The target was thiamine-phosphate synthase from Enterobacteriaceae, possibly just one domain of it: MDEEVETDVIAAIALGERYNARLFINDYWRLAIKHGAYGVHLGQEDMDVANLTAISEAGLRLGLSTHDNMEMDRALSANPSYIALGHVFPTQTKQMPSSPQG

The starting binder was a 120-residue nanobody: EVQLLESGGGLVQPGGSLRLSCAASGFTVSYYDTSWVRQAPGKGPEWVSAIRGRRGRTDYADSVKGRFTISRDNSKNTLYLQMNSLRAEDTAVYYCAKEGVFIGFGFGYRGQGTLVTVSS

Folding the sequences together gives this model.
């Protein structure tokens, strides 16, 4: 597992704890478990390779992306905390100023 | 330090093509969801396309589907947008964007953008 991503996951979890925000880690479920994230978000292809039992046993919440009724049925069977419908993308960005956003 | 530098914009006739580039530094593009967003004059930002994580799944707004292709070259840490069959409505400043490792609002990086003008 690349150290670059692990560093970001650790920082995101600390940010969530500091501000009482319920942050779901995208895709990287092993790191989410290792570092005690609030939850993890998976797409349909991620569900094919993720160990959903390990996620649940570690006490993490689960969010899932779906695009049709078949994916919805599959997602519901995994007992998720939430389901996202359609083409939901992370579109909230800050414009990069002349100095870094901390 | 995360930096994103868009290039390749310019003036093009309707029906023409352009290829935009986004040189990324401070992160590995294949580890994060990355996207193109555009903002036409006097309008709000519009999501255009994304390429997702290590798996590289691509997705497109309906308005550009079939005309635009997002891609990346991991060896150059660079994201691309191939724009074909350009229309006047595609005139906008185009930004590339990096998402963080979590799902949420208000967190991410984008560059200063590159202007695409489609005009006869």
């Amino acid at each position: 597992m690349d150290e670059e991503v692990e560093t970001d996951v650790i920082a995101a979890i600390a940010l969530g704890e500091r501000y009482n925000a319920r942050l779901f880690i995208n895709d990287y479920w092993r790191l989410a478990i290792k570092h005690g994230a609030y939850g993890v978000h998976l797409g349909q292809e991620d569900m094919d390779v993720a160990n959903l039992t390990a996620i649940s046993e570690a006490g993490l919440r689960l969010g899932l992306s779906t695009h049709d009724n078949m994916e919805m049925d599959r997602a519901l069977s995994a007992n998720p905390s939430y389901i996202a419908l359609g083409h939901v993308f992370p579109t909230q960005t800050k414009q990069m100023p002349s100095s870094p956003q901390g | 330090e995360v930096q994103l530098l868009e290039s390749g914009g310019g003036l093009v006739q309707p029906g023409g093509s352009l290829r935009l580039s986004c040189a990324a530094s401070g992160f590995t593009v294949s580890y994060y969801d990355t996207s193109w967003v555009r903002q036409a004059p006097g309008k709000g930002p519009e999501w255009v396309s994304a390429i997702r994580g290590r798996r590289g799944r691509t997705d497109y707004a309906d308005s550009v589907k079939g005309r635009f292709t997002i891609s990346r070259d991991n060896s150059k840490n660079t994201l691309y947008l191939q724009m074909n069959s350009l229309r006047a409505e595609d005139t906008a400043v185009y930004y590339c964007a990096k998402e963080g490792v979590f799902i949420g609002f208000g967190f991410g990086y984008r560059g200063q953008g590159t202007l695409v003008t489609v005009s006869s």

The site included the target's N-terminal helix, the strand from F24 to N26, an acidic patch around D27 and D46, and a loop carrying H87 and F89. At the start, the binder's CDR1 lay against the helix, CDR3 paired with the strand, and CDR2 reached the acidic patch and, with framework residue W47, the loop. Numbering runs sequentially along each chain, with no antibody scheme.

Every structure and outcome here reflects a computational prediction of the interface, not a laboratory measurement. Each step mutated the binder's best version so far, the running best, and was compared with it.

## Step 1: G108A

G108A added a methyl group to a CDR3 glycine that had no consistent contact with the target. The mutation made no real difference to predicted binding. Alanine did not engage the target either, and it was not kept.

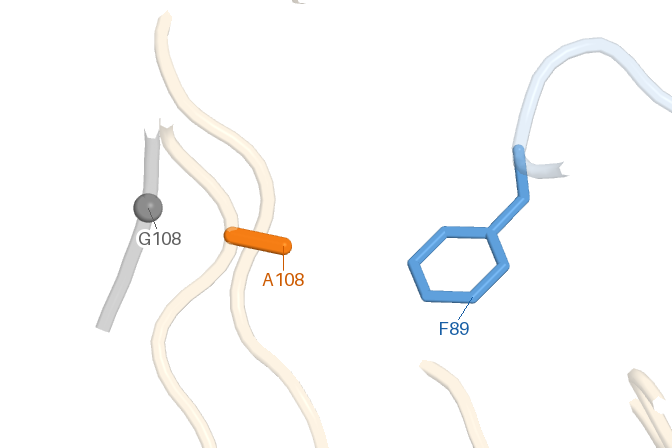
G108A is shown near target F89, with the old side chain gray, the new one orange and target residues blue. Each close-up shows one of several predicted models, with close polar atoms joined by dashes; the text follows the consensus of the predictions, so the two can differ.

## Step 2: F107L

F107L swapped a CDR3 aromatic ring, also without a regular target partner, for a smaller aliphatic group. With leucine in place, the modelled binder appeared to match the running best. Leucine only grazed target L15, probably too lightly to matter, and the starting design stayed.

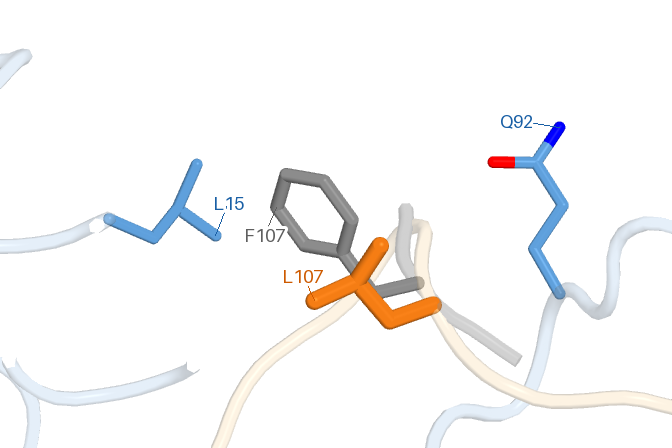
F107L is shown with target L15 and Q92.

## Step 3: V101Y

V101Y enlarged a CDR3 valine that rested against target D8 and V9 and shared a backbone hydrogen bond with target N26. With tyrosine, predicted binding weakened, and valine stayed. The variant could not be placed reliably, but the ring may have been too large for the space beside the helix.

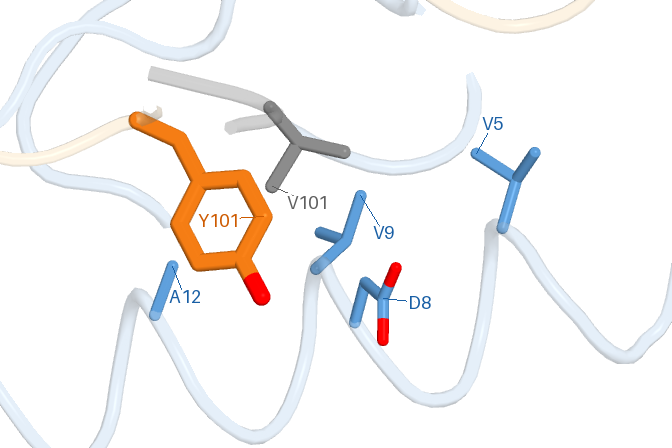
V101Y is laid onto the earlier design's pose, beside target V5, D8, V9 and A12.

## Step 4: V101H

V101H replaced the same valine, between the target's helix and strand, with a polar imidazole ring. It made predicted binding weaker and was dropped. No dependable binding geometry emerged, though the result suggested that even a ring smaller than tyrosine's suited this position poorly.

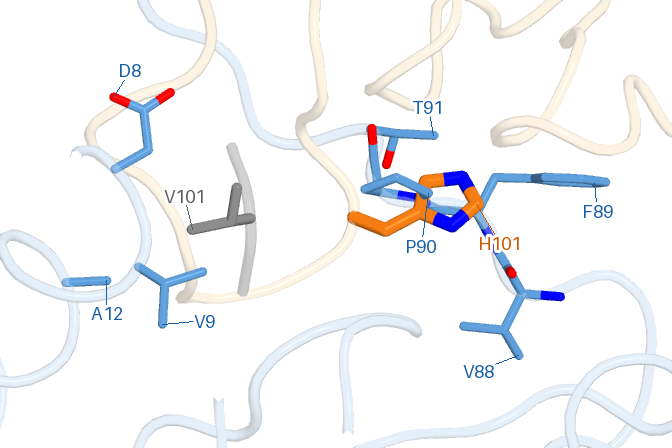
V101H is laid onto the earlier design's pose, with target D8, V9, A12 and V88 to T91.

## Step 5: R52S and V101L

R52S shortened a CDR2 arginine with no stable target contact, while V101L lengthened the valine beside target D8 and V9. With both in place, the binder was predicted to underperform the running best, and neither was kept. Its placement was uncertain. Leucine may have crowded the helix, but losing the arginine could equally have been responsible.

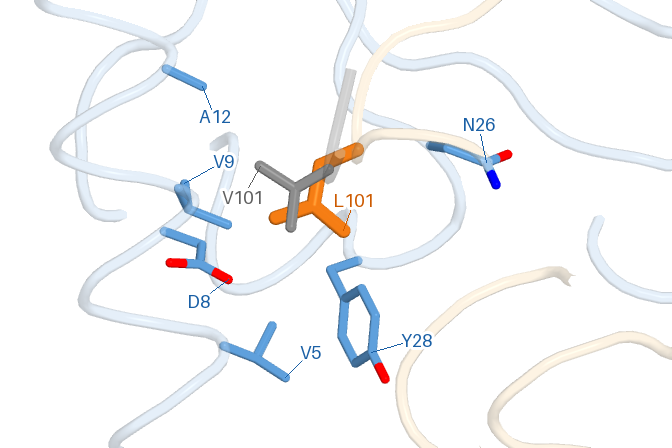
V101L is shown among target V5, D8, V9, A12, N26 and Y28.

## Step 6: G53A and F107P

G53A in CDR2 and F107P in CDR3 changed residues that had no lasting contact with the target. With the pair, predicted binding improved, giving a new running best.

A53 only brushed target D27, and P107 found no partner. However, the binder shifted, bringing its D33 and A50 against target H87 and letting its R52 hydrogen-bond to target N26. Both mutations restrict backbone freedom and may have favored this arrangement, although neither could be credited alone.

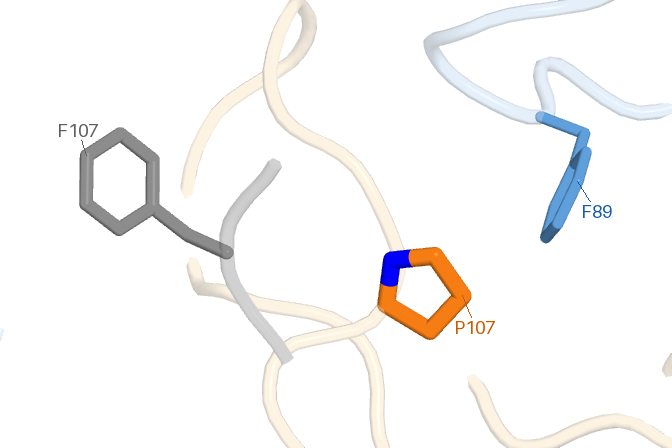
F107P is shown near target F89, with the old binder laid onto the new pose.

## Step 7: G104Y and P107F

In CDR3, G104Y replaced a glycine that lightly touched target P90, and P107F turned the noncontacting proline back into phenylalanine. Together they made predicted binding weaker and were discarded.

Y104 found no stable partner, and F107 merely skimmed target P90. Binder D33 and A50 lost target H87, and binder R55 lost a salt bridge to target D27. Either mutation might have reshaped CDR3 and unsettled the neighboring loops.

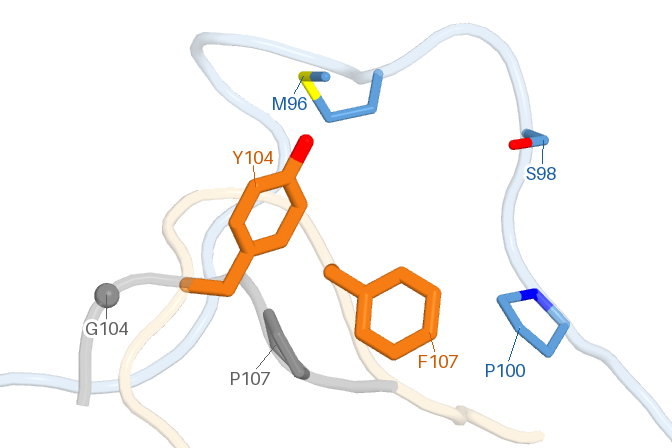
P107F and G104Y are shown with target M96, S98 and P100, with the old binder laid onto the new pose.

## Step 8: R54G and D59Y

In CDR2, R54G removed an arginine that formed a salt bridge with target D27 and leaned on target Y28. D59Y replaced an aspartate hydrogen-bonded to target H67 and the backbone of target H87. With both in place, the modelled binder fell far below the running best, which stayed unchanged.

The variant had no reliable placement. Lost polar pairings were a plausible cause, but the two mutations' effects could not be separated.

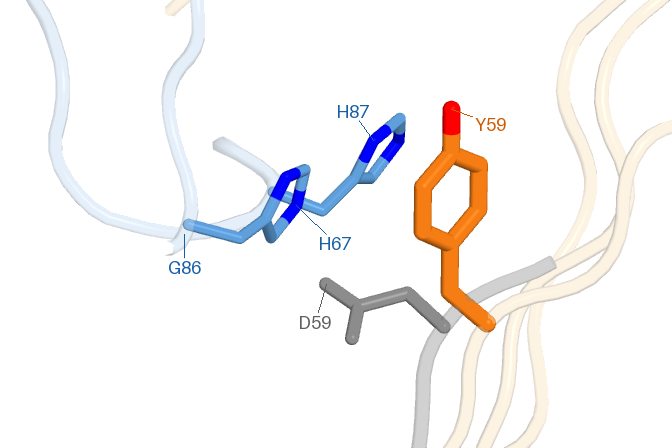
D59Y is shown with target H67, G86 and H87.

## Step 9: G100S

G100S gave a small polar side chain to a CDR3 glycine that just reached target N26. With serine, predicted binding held steady, and the running best was unchanged. S100 made no persistent contact. Binder D33 lost its packing against target H87, and binder E99 its hydrogen bond there, at no evident net cost.

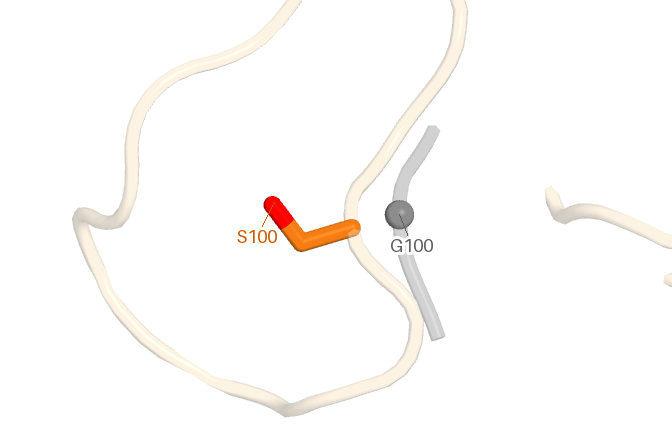
G100S is shown with no target residue close enough to draw.

## Step 10: F27Y

F27Y added a hydroxyl to a CDR1 ring in marginal contact with target E4. It made predicted binding stronger and joined the running best. Tyrosine touched E4 just as lightly, so the contacts did not explain the gain. A more polar ring may have suited the edge of the interface.

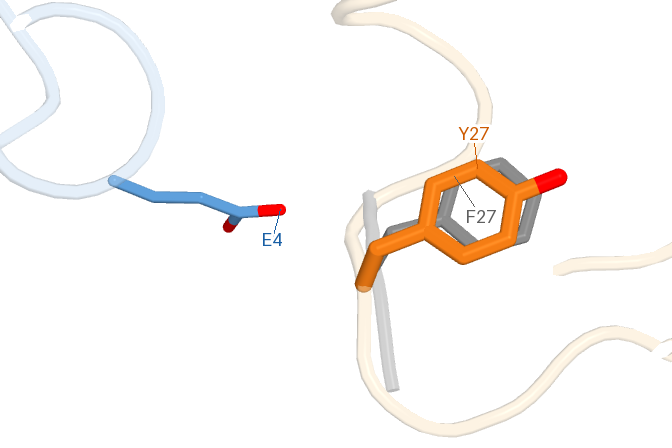
F27Y is shown beside target E4.

## Step 11: S35F

S35F put a large aromatic ring in place of a CDR1 serine that sat against target F89. With phenylalanine in place, the binder was predicted to trail the running best by a wide margin, so serine stayed.

F35 still met target F89, but binder D33 lost target H87, and binder R57 and D59 lost hydrogen bonds to target H67 and H87, respectively. The extra bulk probably disturbed the fit against this loop.

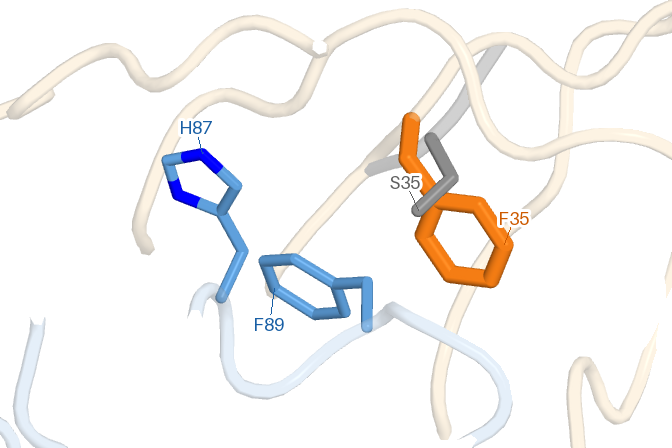
S35F is shown with target H87 and F89.

## Step 12: Y31W

Y31W enlarged a CDR1 residue that lay against target E4 and V5 and hydrogen-bonded through its backbone to target Y28. With tryptophan, predicted binding weakened, and the mutation was dropped.

W31 kept the backbone bond and contacted target M1, D2 and V5. Elsewhere, binder D33 lost target H87, and binder S35 and V37 lost target F89. Accommodating the broad ring may have tilted the binder away from that loop.

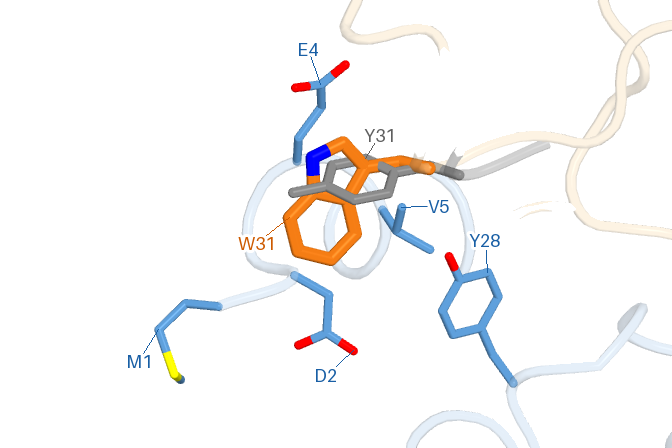
Y31W is shown with target M1, D2, E4, V5 and Y28.

## Step 13: R52T

R52T shortened the CDR2 arginine that by now made a hydrogen bond to target N26 and a salt bridge to target D46. It made predicted binding weaker, and arginine was retained. T52 had no regular partner, and binder R55 lost its packing against target D46. Threonine presumably lacked the reach and charge for this acidic patch.

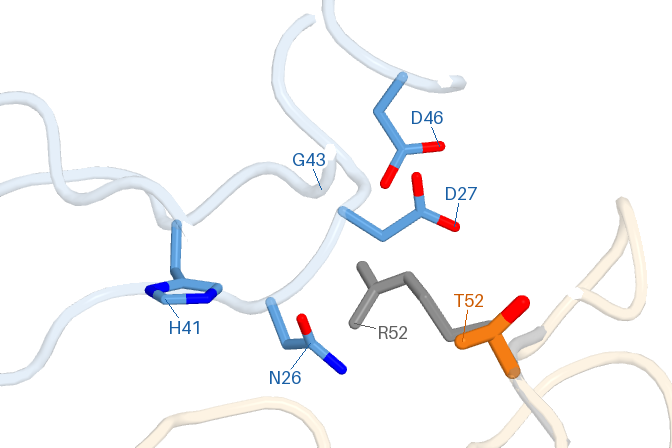
R52T is shown with target N26, D27, H41, G43 and D46.

## Step 14: Y31R

Y31R exchanged the CDR1 tyrosine beside target E4 and V5 for a flexible, positive side chain. With arginine in place, the modelled binder appeared level with the running best, so tyrosine stayed.

R31 preserved the contacts with target V5 and Y28 and added a salt bridge to target D2, while binder Y32 settled against target E4. These gains may simply have offset the loss of the ring.

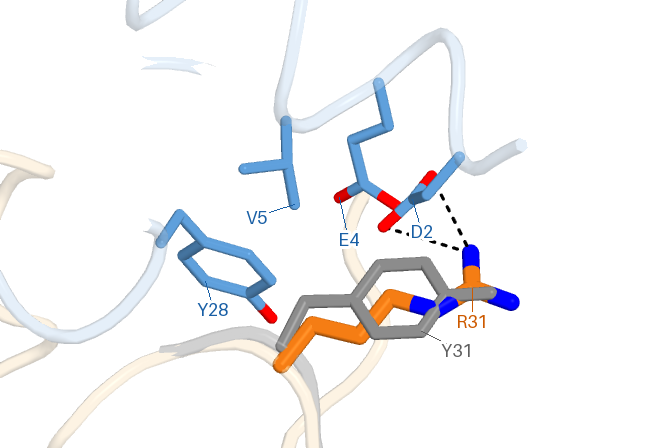
Y31R is shown with target D2, E4, V5 and Y28.

## Step 15: S35Y

S35Y replaced the CDR1 serine next to target F89 with a hydroxyl-bearing ring. With tyrosine, predicted binding weakened sharply, and the mutation was rejected. Y35 held no stable contact, binder D33 and A50 lost target H87, and binder V37 lost target F89. Together with S35F, this suggested too little room for an aromatic ring.

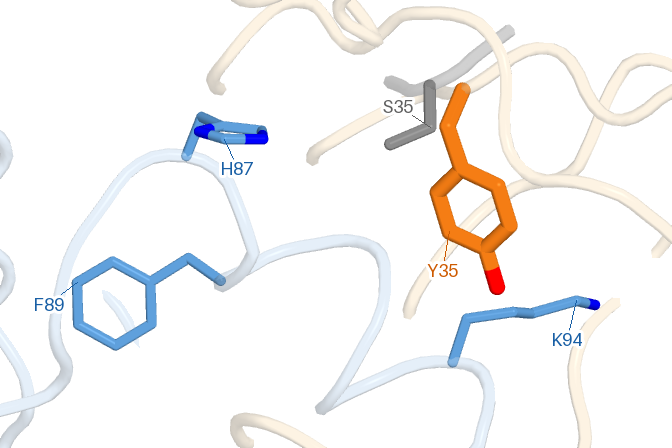
S35Y is shown with target H87, F89 and K94.

## Step 16: G100S

G100S was tried again, now in a binder carrying F27Y, where this CDR3 glycine had no consistent target contact. It made predicted binding stronger and was carried forward. Serine did not engage the target either, leaving the gain unexplained by contacts. It may have steadied the loop, but the neutral result in step 9 suggested dependence on the surrounding sequence or variation between predictions.

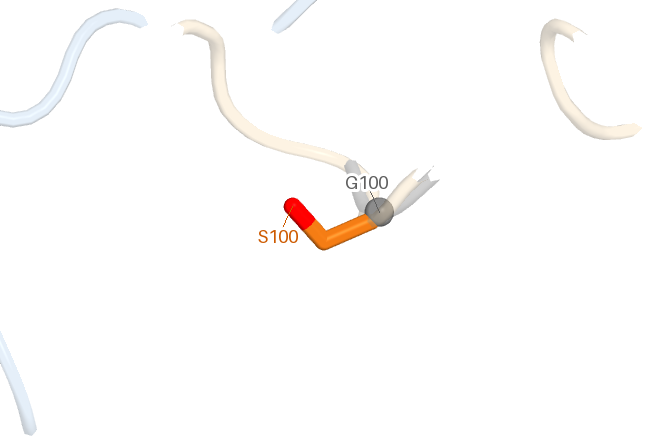
G100S is shown alone, as no target residue lies near enough to draw.

## Step 17: E99L

E99L made a CDR3 position nonpolar where glutamate had hydrogen-bonded to target H87 and rested against both it and target F89. With leucine in place, the binder was predicted to underperform the running best, so glutamate stayed.

L99 only grazed target F89. Binder D59 gained a hydrogen bond to target H87, but binder D33, S35 and V37 lost their packing against that loop. Glutamate's polar bond had probably helped to align these surfaces.

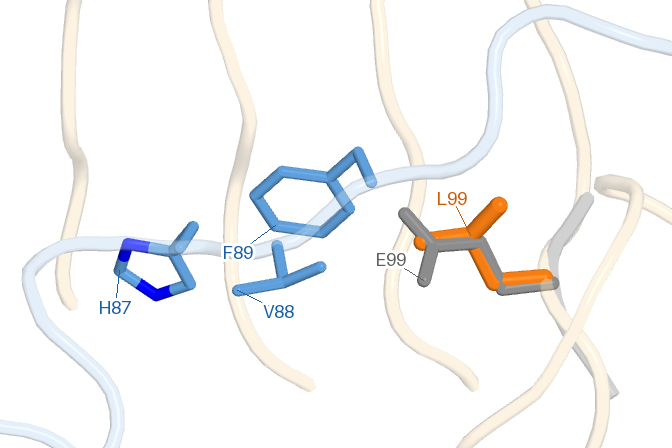
E99L is shown with target H87, V88 and F89.

## Step 18: R55K

R55K kept the positive charge of a CDR2 arginine that formed salt bridges with target D27 and D46 and lay along target E45. With lysine, predicted binding weakened greatly, and arginine was retained.

K55 made no lasting contact, and binder R57 lost its hydrogen bond to target H67. Charge alone was apparently insufficient: arginine's broad guanidinium group can span neighboring carboxylates more readily than lysine's amine.

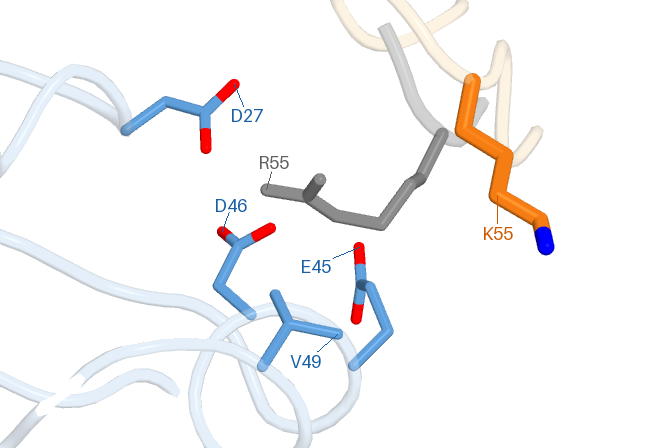
R55K is shown with target D27, E45, D46 and V49.

## The final design and what the target favored

The overall best design came from step 16: EVQLLESGGGLVQPGGSLRLSCAASGYTVSYYDTSWVRQAPGKGPEWVSAIRARRGRTDYADSVKGRFTISRDNSKNTLYLQMNSLRAEDTAVYYCAKESVFIGFGPGYRGQGTLVTVSS

It carried F27Y, G53A, G100S and F107P and was predicted to bind far better than the start, with moderate confidence in the interface. None of these residues made substantial target contact, so any benefit from them was probably indirect.

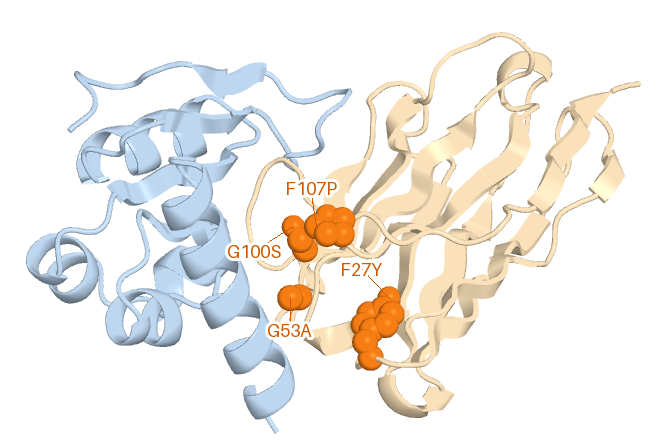
The final complex is shown with the target pale blue, the binder pale orange and side chains that differ from the start as orange spheres.

At the target's acidic surface, the predictions favored arginines in CDR2. Binder R52, R54 and R55 engaged target D27 or D46, and binder R57 reached target E71. Single mutations supported arginine at 52 and especially at 55, where even lysine fell far short.

Around target H87 and F89, they favored a small side chain at binder position 35 and a hydrogen-bonding glutamate at 99. Binder D33 and D59 added polar contacts nearby, while binder V37, W47 and A50 supplied nonpolar packing.

Along the target's helix and strand, they favored a compact valine at binder position 101, which paired with the strand's backbone, as did binder I103. The binder's hydrophobic F102 and hydrogen-bonding T28 and Y32 also made contact, though they were never varied. Binder position 31 accepted tyrosine or arginine.

The predictions argued against aromatic rings at binder positions 35 and 101, tryptophan at 31, and trading a well-paired charged residue for a shorter or nonpolar one.